The target is a bacterial L-rhamnose mutarotase.

Target sequence: MKQAFVMQLKPGCEAQYRQRHDEIWPDLVVLLKDYGIADYHIYLQPQTLQLFAHCSVPDNFDGAALKQEAVMQRWWHSMSPLMATLPGSHEPLSIPLQPMFCLE

Starting antibody Fv, numbered sequentially along each chain: VH: EVQLLESGPGLVKPSQTLSLTCTVSGGSISSSSDAWSWIRQHPGKGLEWIGYISYAGRTLYNPSLKSRVAMSVDTSKNQFSLTLSSVTAADTAVYYCARLNRKKDTFDIWGQGTLVTVSS VL: DIQMTQSPSSLSASVGDRVTIACRASQSIGNWVNWYQQKPGKAPKLLIYAAKKLQSGVPSRFSGSGSGTDFTLTISSVRPEDFATYFCQQDFSSPYTFGQGTKVDIK

Computed backbone of the complex, before any changes:
């Protein structure tokens, strides 16, 4: 099933955000794929600094368990200076998007 | 109680392939919370992480060994395996299998270790 | 690769002494450090994880501290059974790397 969400990048962090994903940790890639995450794309709106993301997840996807993984928490901690986070957390502030149309 | 046990030949000739198997008992290797690792210790020296394999067969190897290393998992036998090709005397070490607990990022369960000597 | 450098490489202590072992990372790694004890002929045993957290079943005389690049393992009152080699290990990024070890000899 498809998931989509929006996050917020801080001003001046565009190049560093991209470079960190270009150099994404191999451990994180293994973890995300083990959870069945596929077709994961992130796009930047350069005027608002919104980060639009979508991916595919399996029907039995356990997102709560993924959030508890040490590698996931370490990645969020490393990225938290670049973006808006949930209060009291390093997890990115993300807003789920409603599906409006799918062309097969 | 989860236990790990290494098995395989203790003596390997130069240029041959070293093969080791780790048998997991008292637990399952199918848990997505764990990865299964090989770590070696050269005589009188420190520890070197070789790599891990997940329950789904996804691997991550130490770049220093990546060209010579392969790992596999057999969930039906509750085992995971290491091969190291083209061995030299520098590969003489005690080889440990270990569980990587992915919730804590720890090697929290180790096998007893097996000495592999590379000698003609 | 992240280098983990331990000091001292060896030390001797009497029963009841306070022992400290230092570990320095070649870059900032937050609190992503584990400590292991290895007795002769045995596999390493996890003592401390996340720099400061005590593994279940480990005596409370063991403690960890530090963040960033500088980390310390402390044994508050050394016991005869603490004769061993101690390793720090970073789990911040692969390849996971270990310090070279600190041998603790009990007088």
């Amino acid at each position: 099933m498809k998931q989509a969400f929006v996050m917020q990048l801080k001003p001046g962090c565009e190049a560093q955000y991209r470079q960190r994903h270009d150099e994404i940790w191999p451990d994180l890639v293994v973890l995300l794929k083990d959870y069945g995450i596929a077709d994961y794309h992130i796009y930047l709106q350069p005027q608002t600094l919104q980060l639009f993301a979508h991916c595919s997840v399996p029907d039995n996807f356990d997102g709560a368990a993924l959030k508890q993984e040490a590698v996931m928490q370490r990645w969020w901690h490393s990225m938290s200076p670049l973006m808006a986070t949930l209060p009291g957390s390093h997890e990115p502030l993300s807003i789920p998007l409603q599906p409006m149309f799918c062309l097969e | 109680e989860v236990q790990l046990l290494e098995s395989g030949p203790g003596l390997v000739k130069p240029s041959q392939t070293l093969s080791l198997t780790c048998t997991v008992s008292g637990g399952s290797i199918s848990s997505s919370s764990d990865a299964w690792s090989w770590i070696r210790q050269h005589p009188g020296k420190g520890l070197e992480w070789i790599g891990y394999i997940s329950y789904a067969g996804r691997t991550l190897y130490n770049p220093s060994l990546k060209s010579r290393v392969a790992m596999s998992v057999d969930t039906s036998k509750n085992q995971f395996s290491l091969t190291l090709s083209s061995v030299t005397a520098a590969d003489t070490a005690v080889y440990y299998c270990a569980r990587l607990n992915r919730k804590k990022d720890t090697f929290d369960i180790w096998g007893q270790g097996t000495l592999v000597t590379v000698s003609s | 690769d992240i280098q983990m450098t331990q000091s001292p490489s060896s030390l001797s202590a009497s029963v009841g002494d306070r022992v400290t072992i230092a570990c320095r990372a070649s870059q900032s790694i937050g609190n992503w450090v584990n400590w292991y004890q290895q007795k002769p002929g045995k596999a390493p045993k996890l003592l401390i994880y996340a720099a400061k957290k005590l593994q279940s079943g480990v005596p409370s005389r063991f403690s960890g501290s530090g963040s960033g690049t500088d980390f310390t393992l402390t044994i508050s009152s050394v016991r005869p059974e603490d004769f061993a080699t101690y390793f720090c290990q970073q789990d911040f990024s692969s390849p996971y790397t270990f310090g070279q070890g600190t041998k603790v000899d009990i007088k």

All structures and binding changes here are computed, not measured.

Trial 1. Do VH S33N, VH R102S and VL S94N together strengthen or weaken the complex?

Result: They greatly weaken the predicted complex, and the starting design stays. VH Arg102 originally forms a salt bridge with target Asp34 and a backbone hydrogen bond with target Ala70, while both serines only graze the target. The variant cannot be placed reliably, so blaming the lost arginine is an inference.

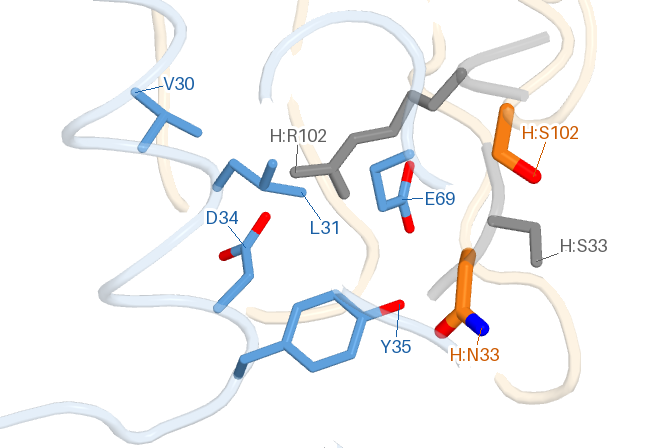
VH R102S and S33N are overlaid on the earlier pose near target Leu31, Asp34 and Glu69, with old side chains gray, new ones orange and target residues blue. Throughout, dashed lines are the polar contacts of just the one model drawn; the description keeps to bonds found in a majority of the models.

Trial 2. What is the expected affinity change for VH S32V?

Result: An increase, making this the running best. In CDR-H1, Ser32 only brushes target Glu69, whereas valine rests against target Asp34 and Tyr35. VH Lys103 also gains contact with target Gln68. The branched, nonpolar side chain probably supplies packing that serine cannot.

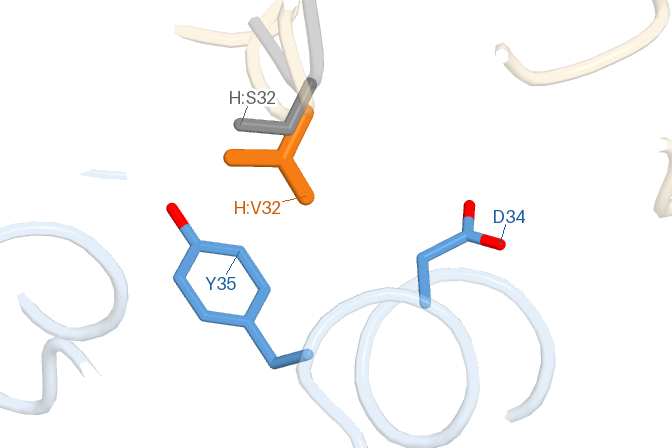
VH S32V is shown beside target Asp34 and Tyr35.

Trial 3. Does VL F92N leave the target bound more firmly than the running best does?

Result: No, about as firmly in the model, and the swap is set aside. The ring's packing against target Arg74 disappears, but the backbone hydrogen bond to that residue survives, suggesting that the ring adds little.

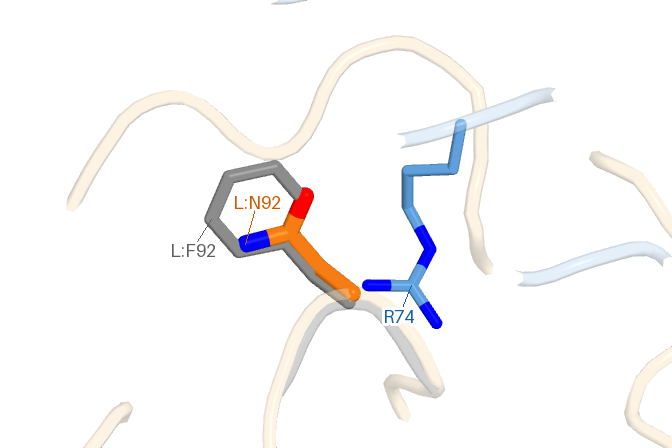
VL F92N is shown beside target Arg74.

Trial 4. Is binding lost with VH L60H, R102H and D105W?

Result: Yes, predicted binding declines, and the swaps are dropped. VH His102 contacts target Glu69 but lacks the arginine's salt bridge to target Asp34 and its packing against Leu31. VH Trp105 lies against target Asp27 and Val71, giving up the aspartate's bridge to target Arg74. VH His60 keeps target Pro26 but loses Asp27. The two broken charge pairs are a plausible cause, though no swap is isolated.

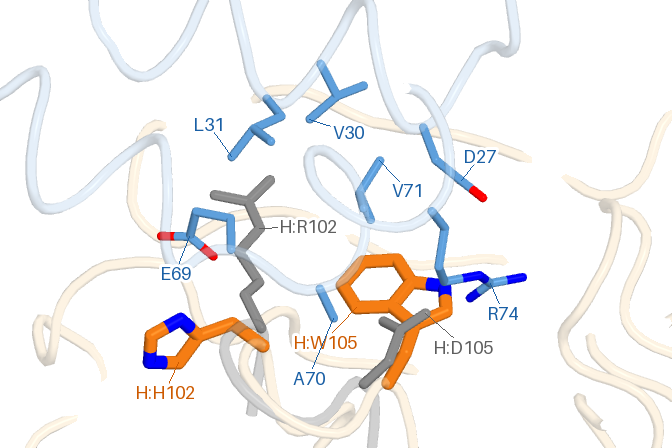
VH R102H and D105W appear with target Asp27, Leu31, Glu69, Val71 and Arg74.

Trial 5. Does VH Y52R help or harm binding?

Result: It harms predicted binding severely and is discarded. VH Tyr52 hydrogen-bonds to target Asp27 and leans on Val30, while arginine hardly reaches either. VH Lys103 also loses its salt bridge to target Glu69. A positive charge near an acid evidently does not guarantee a pairing.

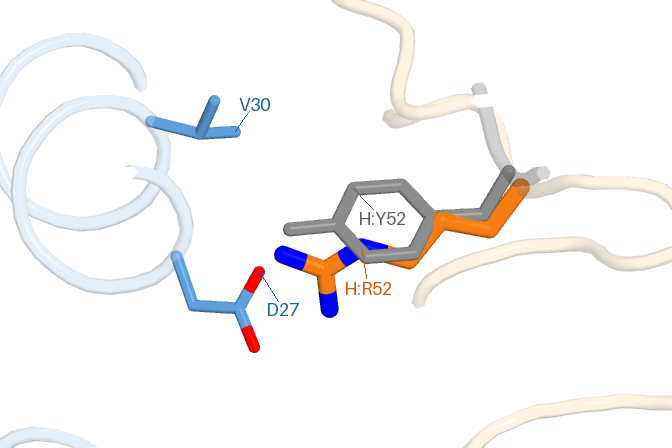
VH Y52R is shown with target Asp27 and Val30.

Trial 6. Does VH R58N improve or worsen binding?

Result: It improves modelled binding and joins the running best. In CDR-H2, Arg58 contacts target Lys33 and forms a salt bridge with target Asp34; the shorter, neutral asparagine simply hydrogen-bonds to that aspartate. Elsewhere, VH Tyr52 loses its hydrogen bond to target Asp27, and VH Lys103 loses some packing. These contacts do not explain the gain.

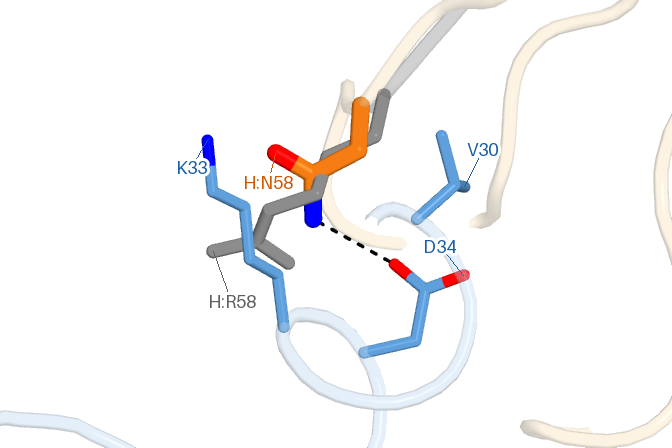
VH R58N is shown near target Val30, Lys33 and Asp34.

Trial 7. Do VH N101A, VH K103R and VL Y96F strengthen or weaken the complex?

Result: Neither, by prediction, so the running best stands. VH Arg103 keeps the salt bridge to target Glu69, adds a backbone hydrogen bond to it and meets target Gln68. VL Phe96 lacks the hydroxyl that bonds to target Asp27, and VH position 101 has no lasting contact either way. A gain and a loss may cancel.

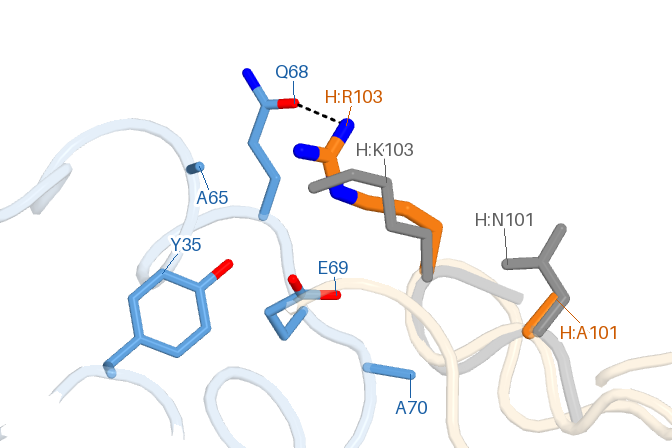
VH K103R and N101A appear with target Tyr35, Gln68 and Glu69.

Trial 8. What affinity change is expected from VH Y52K, VH T59F and VL Y96R?

Result: A decrease, and none is kept. VH Lys52 and VL Arg96 both form salt bridges with target Asp27, replacing the tyrosines' packing against target Val30 and hydrogen bond to Asp27, respectively. VH position 59 stays peripheral, and VL Phe92 loses its backbone bond to target Arg74. Two charges sharing one acid may not repay the cost of shedding their water.

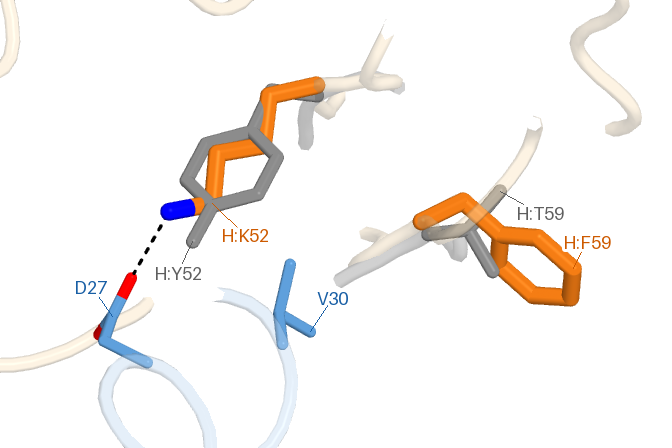
VH Y52K and T59F are shown near target Asp27 and Val30.

Trial 9. Is the target held more firmly with VL S94G?

Result: No, less firmly in the prediction, so serine stays. VL Ser94 skims target Pro26 and Asp27, and glycine skims only the latter. So small a contact change explains little; glycine may make CDR-L3 too flexible at this point.

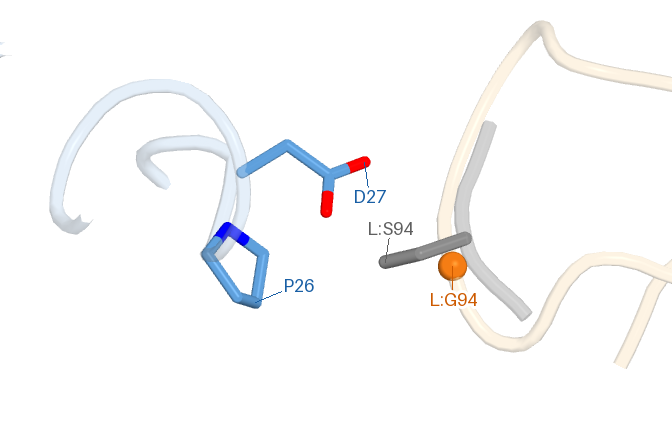
VL S94G is shown beside target Pro26 and Asp27.

Trial 10. Is binding lost with VH S54K, VH R102N and VL D91E?

Result: Yes, computed binding falls sharply, and all are rejected. In the running best, VH Ser54 and Arg102 both engage target Asp34, and the VL Asp91 backbone bonds to target Arg74. The variant has no trustworthy bound structure, but replacing two partners of the same aspartate is a likely problem.

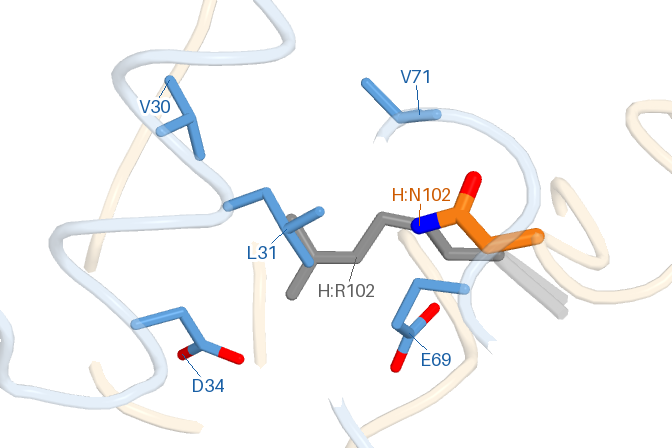
VH R102N appears with target Leu31, Asp34 and Glu69.

Trial 11. Does VL S93G help or harm binding?

Result: Neither, really, according to the model, and it is not adopted. VL Ser93 has no stable target contact, and glycine merely grazes target Asp27. VH Tyr52 regains its hydrogen bond to that aspartate without evident benefit.

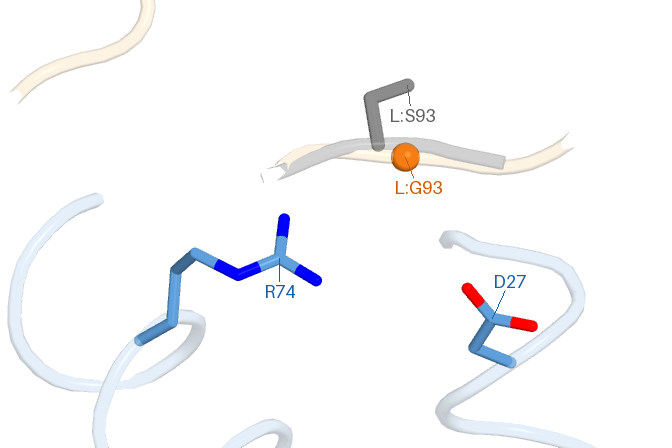
VL S93G is shown near target Asp27 and Arg74.

Trial 12. Do VL F92N, S93A and S94T improve or worsen binding?

Result: The prediction looks neutral, leaving the running best unchanged. VL Asn92 preserves the backbone bond to target Arg74, VL Ala93 remains uninvolved, and VL Thr94 settles against target Asp27, which serine only skims. The loop appears to tolerate these modest, uncharged side chains.

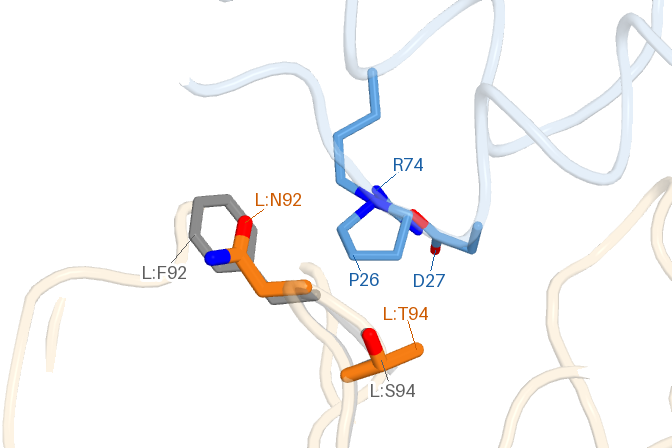
VL S94T and F92N appear with target Pro26, Asp27 and Arg74.

Trial 13. Do VH S33N, VH K104L and VL S94K strengthen or weaken the complex?

Result: They weaken the modelled complex greatly and are dropped. VH Asn33 hydrogen-bonds to target Tyr35 in place of the serine's partner, target Glu69, which also loses its bridge to VH Lys103. VL Lys94 pairs with target Asp27 but sits close to the positive target Arg74, while VH position 104 remains marginal. Repulsion and the lost glutamate contacts could both contribute, despite a new bridge from VL Asp91 to target Arg74.

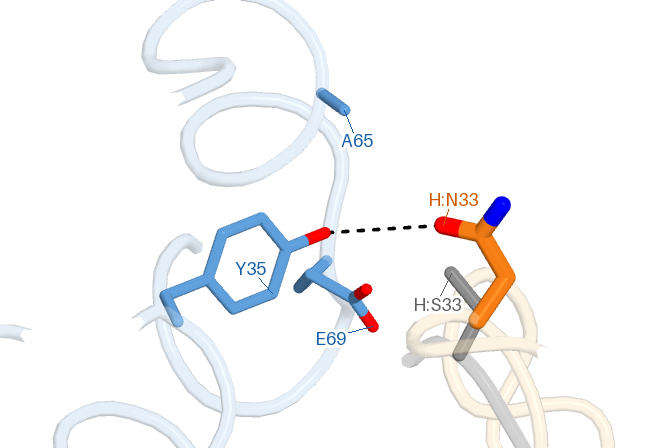
VH S33N is shown with target Tyr35, Ala65 and Glu69.

Trial 14. What is the expected affinity change for VH R102N alone?

Result: A large decrease, so arginine stays. VH Arg102 lies against target Leu31 and pairs with target Asp34, and the variant cannot be positioned with confidence. Asparagine probably lacks the necessary reach and charge, which also fits the declines of the variants carrying serine or histidine here.

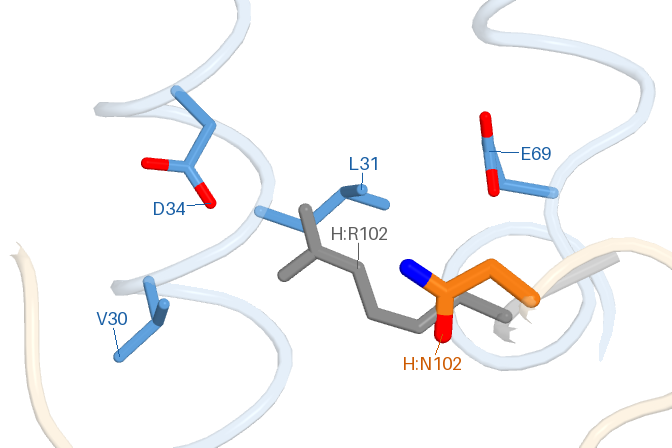
VH R102N is overlaid on the earlier pose near target Val30, Leu31, Asp34 and Glu69.

Trial 15. Do VH Y52F, VH K103R and VL F92N leave the target bound more firmly?

Result: Yes, more firmly by prediction, and all three enter the running best. VH Phe52 retains the ring contact with target Val30, and VL Asn92 retains the backbone bond to target Arg74. VH Arg103 keeps the bridge to target Glu69 while adding packing against it and Gln68. That packing may help, but no single swap can take the credit.

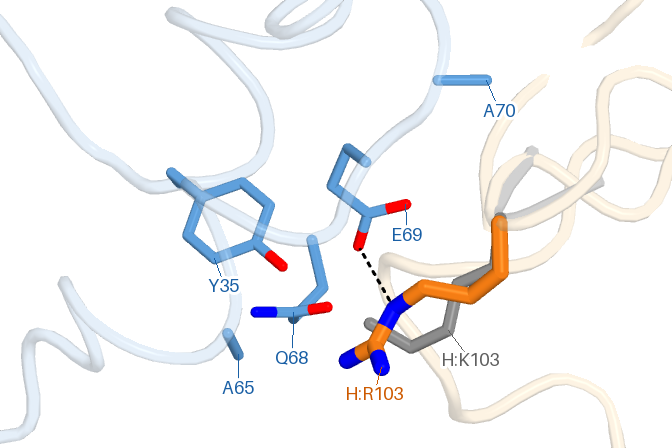
VH K103R is shown with target Gln68, Glu69 and Ala70.

The best design overall carries VH S32V, Y52F, R58N and K103R, plus VL F92N. It is predicted to bind far better than the start, with a confidently modelled interface.

Final sequence: VH: EVQLLESGPGLVKPSQTLSLTCTVSGGSISSVSDAWSWIRQHPGKGLEWIGFISYAGNTLYNPSLKSRVAMSVDTSKNQFSLTLSSVTAADTAVYYCARLNRRKDTFDIWGQGTLVTVSS VL: DIQMTQSPSSLSASVGDRVTIACRASQSIGNWVNWYQQKPGKAPKLLIYAAKKLQSGVPSRFSGSGSGTDFTLTISSVRPEDFATYFCQQDNSSPYTFGQGTKVDIK

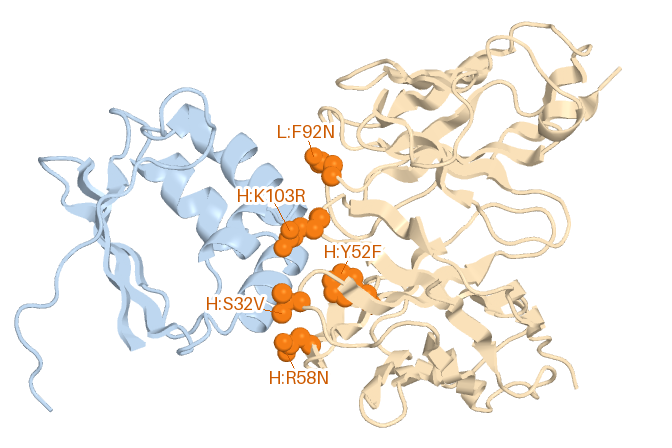
The whole final complex shows the target in pale blue, the binder in pale orange and the side chains changed from the start as orange spheres.

Against this largely helical site, the predictions favor a CDR-H3 with complementary charges: VH Arg102 for target Asp34, a long basic residue at VH 103 for target Glu69, and VH Asp105 for target Arg74. Of these, VH Arg102 has the clearest support. Compact polar side chains supply hydrogen bonds around them, with VH Ser54 and Asn58 meeting target Asp34 and VH Ser33 meeting target Glu69.

For packing, the favored design uses VH Val32 against target Asp34 and Tyr35, an aromatic ring at VH 52 against target Val30, and VH Leu60 against target Pro26 and Asp27. VL Tyr96 bonds to target Asp27, while VL Trp32 and the backbone of VL 91 and 92 hold target Arg74, with no apparent need for a ring at VL 92.

The predictions argue against short, neutral residues at VH 102, a positive charge at VH 52 and glycine at VL 94. Lysine at VL 94 is also suspect, although it is tried only in combination.